# Engineering a nanobody against a putative DsbA family isomerase

The target is a putative DsbA family dithiol-disulfide isomerase from Actinomycetota.

Target sequence: MKIEIWSDIACPWCYIGLSRFQQALDGFEHRDQVTVQLRSFQLDPTLPESYEGSEAEYLASSKGLDLGRASAMISQVAAVGAADGLPFDFDALSVANSRRAHRLLHLAQRQDPSGATTWALKKALFTAHFAEGRSIWDESVLRDLAASVGLTELGDLDSDQVDAEVEADIVQAGRLGIHAVPTFVFADKYGVSGAQPVEAFAEAIEQVWHELNPTPLITLATGSDNPSCGIDGC

Starting nanobody, numbered sequentially rather than by an antibody scheme: QVQLVETGGGLVQPGGSLRLSCTASGFTLIPLEMTWYRQAPGKQRELVAVINMLSGETNYTDSVRGRFTISRDNTKNMVYLQMNSLKPEDTAVYYCNVRNSNSWGQGTQVTVSS

In silico complex, binder last:
């Protein structure tokens, strides 16, 4: 079963949503038959390499809000993250263009086609950005994160070939009608939008799995779930 | 499996209107594309209208363009087909489905007759 995930490192709901999705997938009986593909998306492709200001100031400017409302939005997402055990340090957060981080993810996918290393790198990028105040544009930061997940010899992070792969993912998002992240596309047929509860992701995984892998009608229904005694120990 | 339930059919005079509803299963699972089909007696099932569930972009077969409107309500997981200026030729059983699904609901009968 193929699941494609459009997400951006700059998106706090992607940080929360991918963590919840991973929990749901980890509990799925047939998880080893699920292929997860990370797809690039940018919330703001016009951001500079480094933004001179806080996340709150950035949100206020980009959304036309006063700083108090932007700070309240940040506090709300941080509270949800804390309830999930995901740390946020918005005071330390360095606002930066995510394009180079997306190129790094594509380089990781080239070296490890299984996607396991790409997934580990995505988690490291989220933590570096949201919890550790590290710049996701800074090449030394990006190479350190890559090394931390076992990647070496990455080549040029600014390669036109790798950048074209990032652009192709963004173009595909547009063709599918994806205008918000995170978005999860199951089997090229179904979408799940946003950071859903773990239980909702688990139900979506099970529903699509069973559609693709229908159970033969040889299962004998021998008992009742009702309180009538049919069990030894009733 | 996704369960699809069509409702809103009935008997209507030529020039009348009906609104069909389709309920898609799964509170979190959104089909990327939903389609209305119809099947008249002795004919093949034919496409009527398509909606992209994420963008809201729509398309129609020529015989219904300008008379029928497909729409969705994301909060209710519902897809609608508003049918105006109905003609006897629109008489059919109407089905909604996810693209490339092998599973069909019961459909809803639309009969346009004086």
């Amino acid at each position: 079963m193929k699941i494609e995930i459009w997400s951006d490192i700059a998106c706090p709901w992607c940080y929360i949503g991918l963590s919840r999705f991973q929990q749901a997938l980890d509990g799925f009986e047939h998880r080893d038959q699920v292929t997860v593909q990370l797809r690039s998306f940018q919330l703001d492709p016009t951001l500079p390499e480094s933004y001179e200001g806080s996340e709150a100031e950035y949100l206020a400017s980009s959304k036309g809000l006063d700083l108090g409302r932007a700070s309240a939005m940040i506090s709300q997402v941080a509270a949800v993250g804390a309830a999930d055990g995901l740390p946020f340090d918005f005071d330390a957060l360095s606002v930066a263009n995510s394009r180079r981080a997306h190129r790094l993810l594509h380089l990781a996918q080239r070296q490890d086609p299984s996607g396991a290393t790409t997934w580990a790198l995505k988690k490291a990028l989220f933590t570096a950005h949201f919890a550790e105040g590290r710049s996701i544009w800074d090449e030394s930061v990006l190479r350190d994160l890559a090394a931390s997940v076992g990647l070496t010899e990455l080549g040029d992070l600014d390669s036109d070939q790798v950048d074209a792969e990032v652009e192709a993912d963004i173009v595909q998002a547009g063709r599918l009608g994806i205008h918000a992240v995170p978005t999860f596309v199951f089997a090229d047929k179904y979408g799940v939008s946003g950071a859903q509860p773990v239980e909702a992701f688990a139900e979506a995984i099970e529903q699509v799995w069973h559609e693709l892998n229908p159970t033969p009608l040889i299962t004998l229904a021998t008992g009742s779930d009702n309180p009538s005694c049919g069990i030894d120990g009733c | 499996q996704v369960q699809l339930v069509e409702t809103g059919g009935g008997l209507v005079q030529p020039g009348g209107s009906l609104r069909l509803s389709c309920t898609a299963s799964g509170f979190t699972l959104i089909p990327l594309e939903m389609t209305w089909y119809r099947q008249a007696p002795g004919k093949q099932r034919e496409l009527v209208a398509v909606i992209n569930m994420l963008s809201g972009e729509t398309n129609y077969t020529d015989s219904v363009r300008g008379r029928f409107t497909i729409s969705r309500d994301n909060t209710k997981n519902m897809v609608y087909l508003q049918m105006n200026s109905l003609k006897p030729e629109d008489t059919a059983v109407y089905y909604c489905n996810v693209r490339n699904s092998n599973s069909w609901g019961q459909g809803t009968q639309v009969t346009v007759s004086s």

All structures and outcomes described here are computed predictions, untested by experiment.

## Variant 1: G26K/L32N

G26K/L32N, in the binder's CDR1 loop, is predicted to impair binding severely. In the starting design, Gly26 only grazes target Gln207, whereas Leu32 rests against target Val185, Lys189 and Tyr190 and shares a backbone hydrogen bond with Lys189. The variant cannot be placed reliably on the target. Putting a polar amide into a largely nonpolar contact is a plausible cause, although the new lysine may contribute.

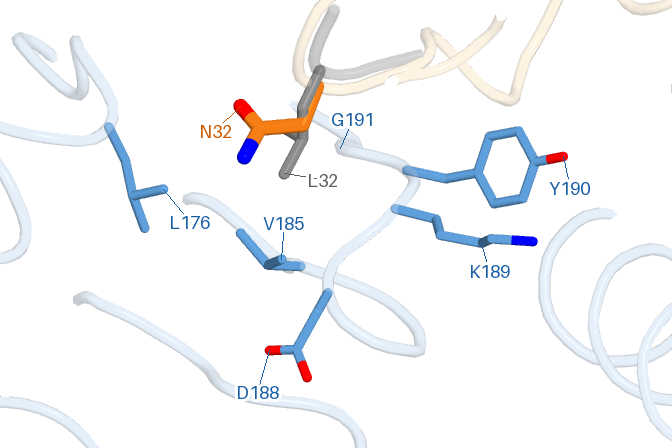
L32N near target Val185, Lys189 and Tyr190, with the old side chain in gray, the new one in orange and target residues in blue. Throughout, dashed lines are the polar contacts of just the one model drawn; the text counts only contacts that most of the models share.

## Variant 2: T28I/L32Y

T28I/L32Y is predicted to impair binding relative to the starting design. Binder Thr28 originally lies at the fringe of a target patch that includes Val192, Ala200 and Ala204. No dependable bound structure emerges for the variant. Tyrosine may be too bulky or polar for the site Leu32 occupies, but the two substitutions cannot be judged separately.

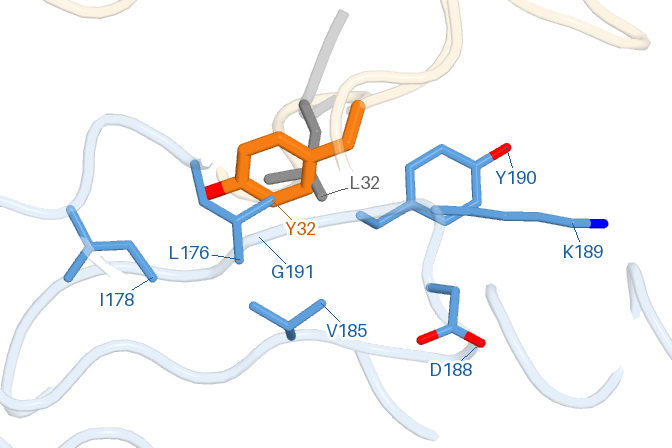
L32Y beside target Leu176, Val185, Lys189 and Tyr190.

## Variant 3: N52S

N52S, in CDR2, leaves predicted binding essentially unchanged and is not kept. Binder Asn52 forms a hydrogen bond to the backbone of target Leu176, which the shorter serine hardly reaches. The bond therefore seems to be worth little, perhaps because water can take its place.

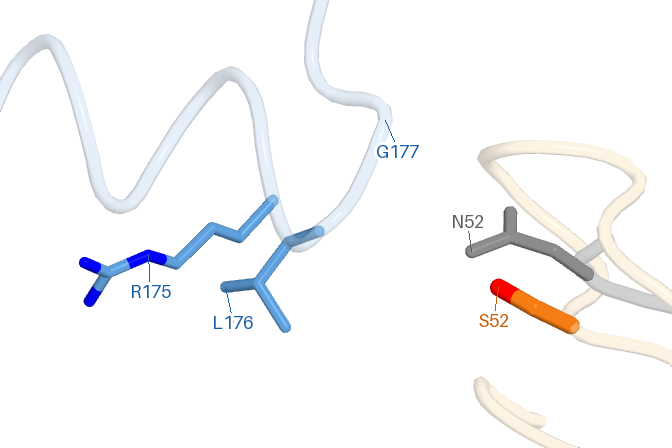
N52S beside target Arg175, Leu176 and Gly177.

## Variant 4: M53G

M53G is predicted to improve binding, and this variant becomes the working design. Neither methionine nor glycine at this CDR2 position makes a persistent contact with the target. The gains appear elsewhere: binder Ser55 settles against target Gly177, and Asn100 in CDR3 forms a hydrogen bond to the backbone of target Asp188. Glycine permits backbone shapes that other residues resist, so it may let the binder seat itself differently.

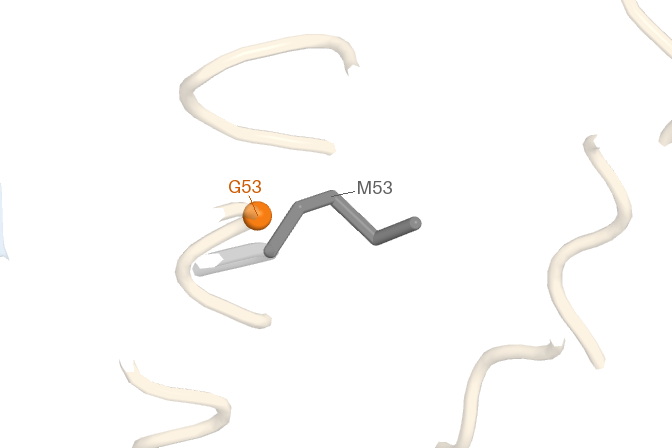
M53G, with no target residue near enough to be shown.

## Variant 5: I30N/L54N

Adding I30N/L54N to the working design is predicted to impair binding greatly. Beforehand, binder Ile30 shares a backbone hydrogen bond with Gly191 in a target strand, and Leu54 lies against Gly177 in a target loop. Afterward, the binding arrangement is uncertain. Both substitutions exchange hydrocarbon for a polar amide, which could weaken packing or disturb the binder's loops.

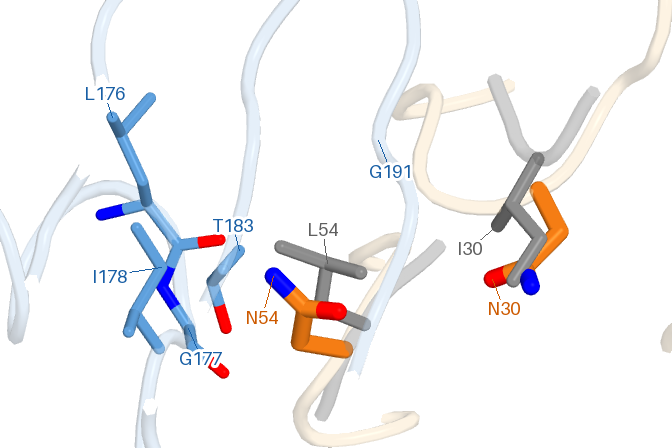
I30N/L54N overlaid on the earlier design's pose, near target Leu176, Gly177 and Gly191.

## Variant 6: F27S/R99K

With F27S/R99K, predicted binding stays about the same, so the working design stands. Binder Phe27 contacts target Tyr190, whereas Ser27 merely brushes Gln207. In CDR3, arginine and lysine at position 99 both skim target Leu176, Asp188 and Lys189. Binder Asn100 loses its hydrogen bond to Asp188 and its packing against Lys189. These contacts appear dispensable, unless opposing effects cancel.

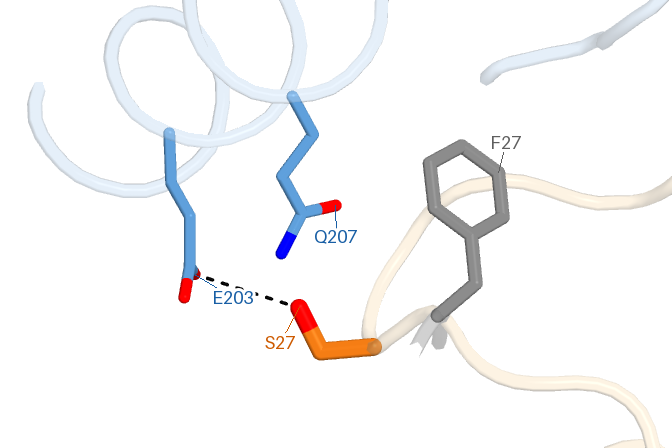
F27S near target Glu203 and Gln207, with the old binder overlaid on the new pose.

## Variant 7: T28I/S55G

T28I/S55G is predicted to improve binding, and both substitutions join M53G in the working design. Binder Thr28, which by this stage forms a hydrogen bond with target Gln207, gives way to an isoleucine that nestles against Val192, Gln196, Ala200 and Ala204. A branched hydrocarbon suits this mostly nonpolar patch between a target strand and helix.

In CDR2, Gly55 gives up the serine's packing against target Gly177, while binder Leu54 gains a backbone hydrogen bond with target Leu176. Binder Asn52 loses its bond to Leu176, and Asn100 its contacts with target Asp188 and Lys189. Either the new packing or the CDR2 adjustment could explain the gain. Since T28I is accommodated here, L32Y becomes the likelier culprit in variant 2.

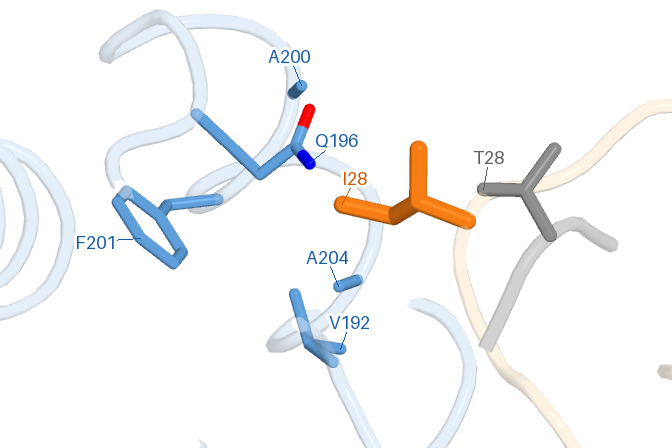
T28I near target Val192, Gln196, Ala200 and Ala204, with the old binder overlaid on the new pose.

## Variant 8: L54F

L54F has no appreciable effect on predicted binding and is not adopted. The binder's phenylalanine preserves the backbone bond with target Leu176 and adds packing against Gly177, Ile178, Thr183 and Gly191. Binder Phe27 also comes to rest on target Ala200. There is evidently room for a ring at position 54, but the contacts do not explain why the extra packing brings no benefit.

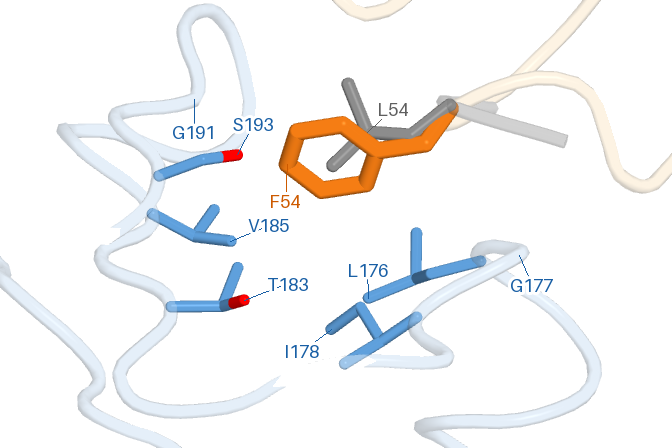
L54F among target Leu176, Gly177, Ile178, Thr183 and Gly191.

## Variant 9: F27H/L32E

The pair F27H/L32E is predicted to impair binding sharply. In the working design, Phe27 makes only glancing contact with target Glu203 and Gln207, while Leu32 still lies against Lys189 and Tyr190. The variant has no reliable bound arrangement. Although glutamate could in principle pair with Lys189, partly burying a charge near target Asp188 is probably costly. A contribution from His27 cannot be excluded.

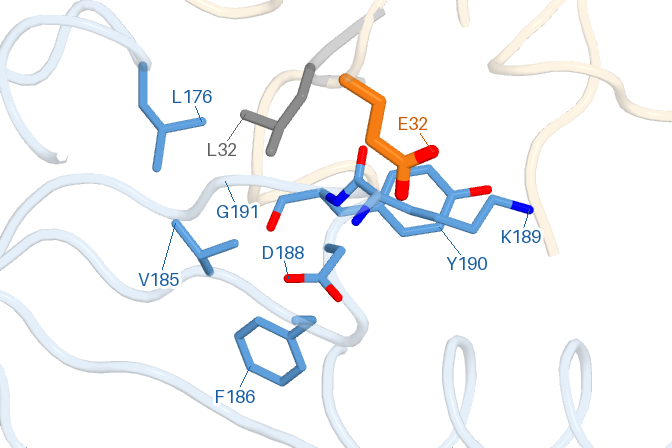
L32E overlaid on the earlier design's pose, near target Val185, Asp188, Lys189 and Tyr190.

## Variant 10: I30N/R99Y

I30N/R99Y is predicted to impair binding. Binder Asn30 retains the backbone pairing with target Gly191 and adds a side-chain hydrogen bond to that residue's backbone. Binder Tyr99 leans on target Lys189 and bonds to its backbone, where arginine scarcely made contact. These gains do not account for the result. One possibility is that the new bonds fail to repay the cost of stripping water from polar groups; another is that Ile30 helps shape CDR1.

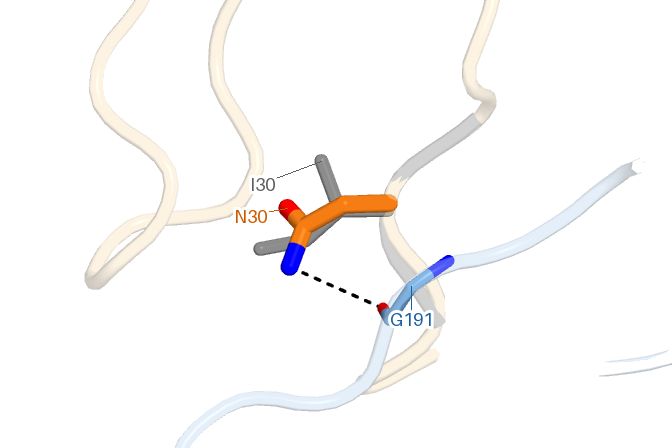
I30N beside target Gly191.

## Variant 11: F27I/L54V

Weaker binding is predicted for F27I/L54V. Binder Ile27 loses the phenylalanine's faint contact with the target helix, while Val54 keeps the backbone bond with target Leu176 and packs against Gly177. Such modest differences offer no clear explanation. Both new residues branch at the beta carbon, which might restrict their loops unfavorably.

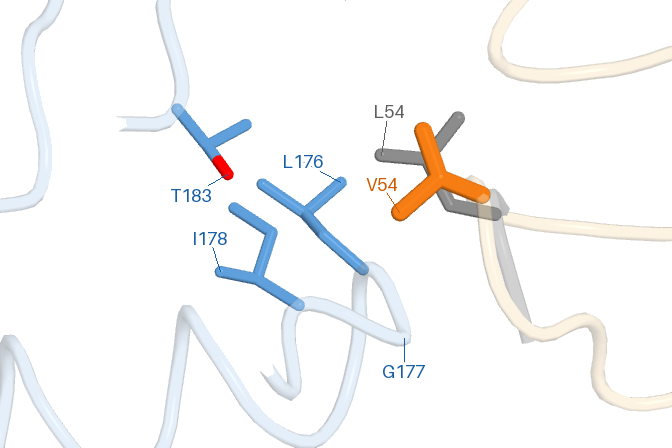
L54V near target Leu176, Gly177, Ile178 and Thr183.

## Variant 12: L29Y/I30L

L29Y/I30L is predicted to impair binding severely. Binder Leu29 fits between target Tyr190 and the helix residues Ala204, Gln207 and Val208. Tyrosine occupies the same site, reaches Val192 and forms a hydrogen bond with Gln207, while binder Leu30 keeps the backbone bond with target Gly191. The contacts alone do not reveal the problem. The larger ring may fit with strain, or the altered branching at position 30 may unsettle CDR1.

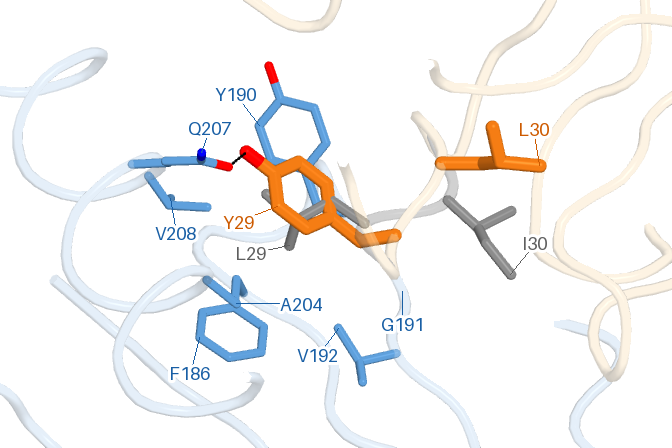
L29Y/I30L near target Tyr190, Gly191, Ala204, Gln207 and Val208.

## Variant 13: F27Y/L32P

For F27Y/L32P, the prediction is a large impairment of binding. No trustworthy complex is obtained. Tyrosine adds only a hydroxyl to the binder's peripheral Phe27, making proline the stronger suspect. It lacks an amide hydrogen and constrains the main chain, so it could disrupt both the backbone pairing of Leu32 with target Lys189 and its packing against Tyr190.

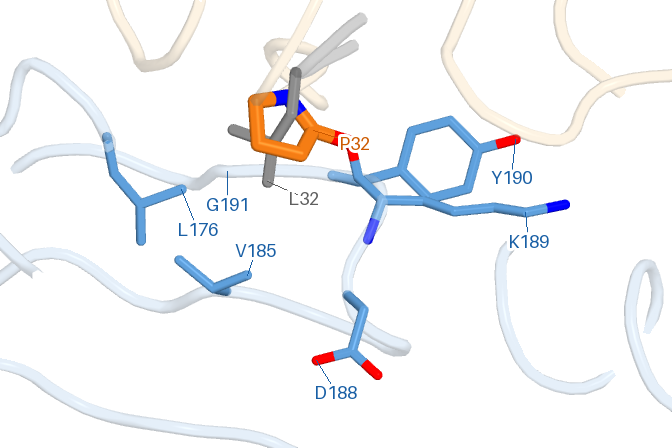
L32P near target Val185, Lys189 and Tyr190.

## Variant 14: L32F/G55D

L32F/G55D is predicted to impair binding. Binder Phe32 maintains the leucine's contacts with target Lys189 and Tyr190 and extends to Leu176, Val185 and Asp188. Binder Asp55, like the glycine before it, only grazes target Gly177. The broader contact does not explain the loss. The ring may crowd a site better matched to leucine, or aspartate may deprive CDR2 of useful flexibility.

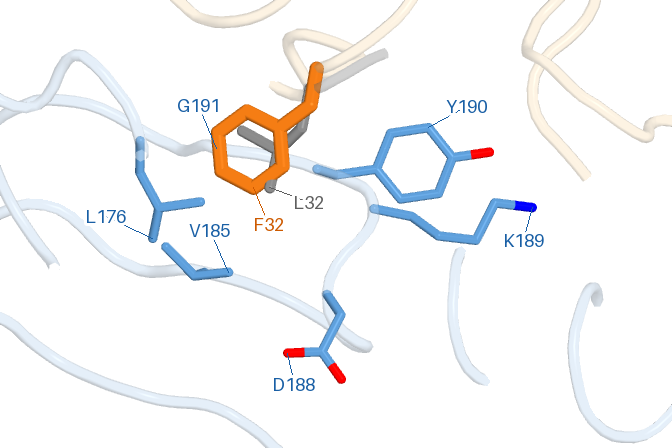
L32F among target Leu176, Val185, Asp188, Lys189 and Tyr190.

## Variant 15: M34V/S101D

M34V/S101D is predicted to improve binding, and both substitutions enter the working design. Position 34 in CDR1 has no lasting contact with the target before or after. In CDR3, Ser101 likewise has none, but Asp101 just reaches target Lys189, and binder Val98 now packs against that lysine. Charge attraction may draw CDR3 closer, although an indirect effect of Val34 is also possible.

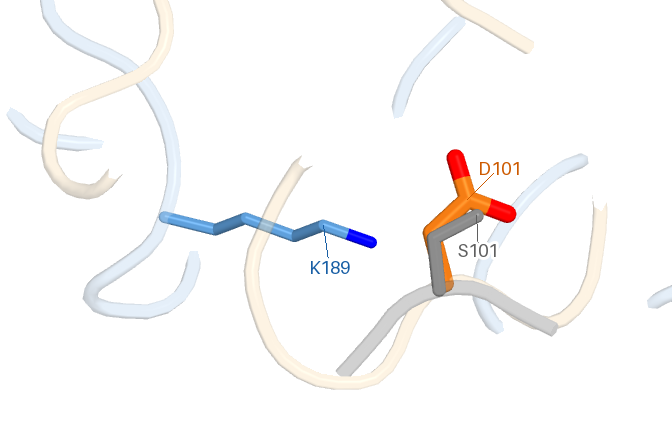
S101D near target Lys189.

## The resulting design

The best design carries T28I/M34V/M53G/S55G/S101D. It is predicted to bind far better than the starting nanobody, and its interface is modelled with confidence.

Final sequence: QVQLVETGGGLVQPGGSLRLSCTASGFILIPLEVTWYRQAPGKQRELVAVINGLGGETNYTDSVRGRFTISRDNTKNMVYLQMNSLKPEDTAVYYCNVRNDNSWGQGTQVTVSS

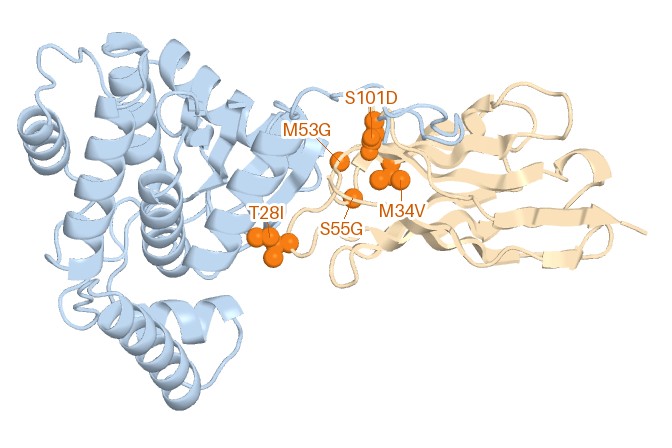
The final complex, with the target in pale blue, the binder in pale orange and side chains that differ from the start as orange spheres.

## What this target wants from a binder

The predictions favor an interface carried by CDR1. The backbones of binder Ile30 and Leu32 pair with the target strand at Gly191 and Lys189, and aliphatic side chains cover the neighboring surface. Ile28 lies on the target patch around Val192 and Ala204, Leu29 sits between Tyr190 and the helix, and Leu32 rests on Lys189 and Tyr190. Binder Val2 and Pro31 also contact that tyrosine.

Around this core, the favored design has glycines at CDR2 positions 53 and 55, with the benefit isolated only for Gly53. Leucine and phenylalanine serve about equally at position 54, whose backbone bonds to target Leu176. In CDR3, Val98 and an acidic residue at 101 lie near target Lys189, while Arg99 bonds to the backbone of target Asp188.

The predictions argue against polar, charged, aromatic or proline replacements for binder Leu32, tyrosine at 29, and asparagine or leucine at 30, though each was tried only alongside another substitution. They favor preserving the aliphatic side chains and backbone pairing of CDR1 over adding larger rings or extra hydrogen bonds for their own sake.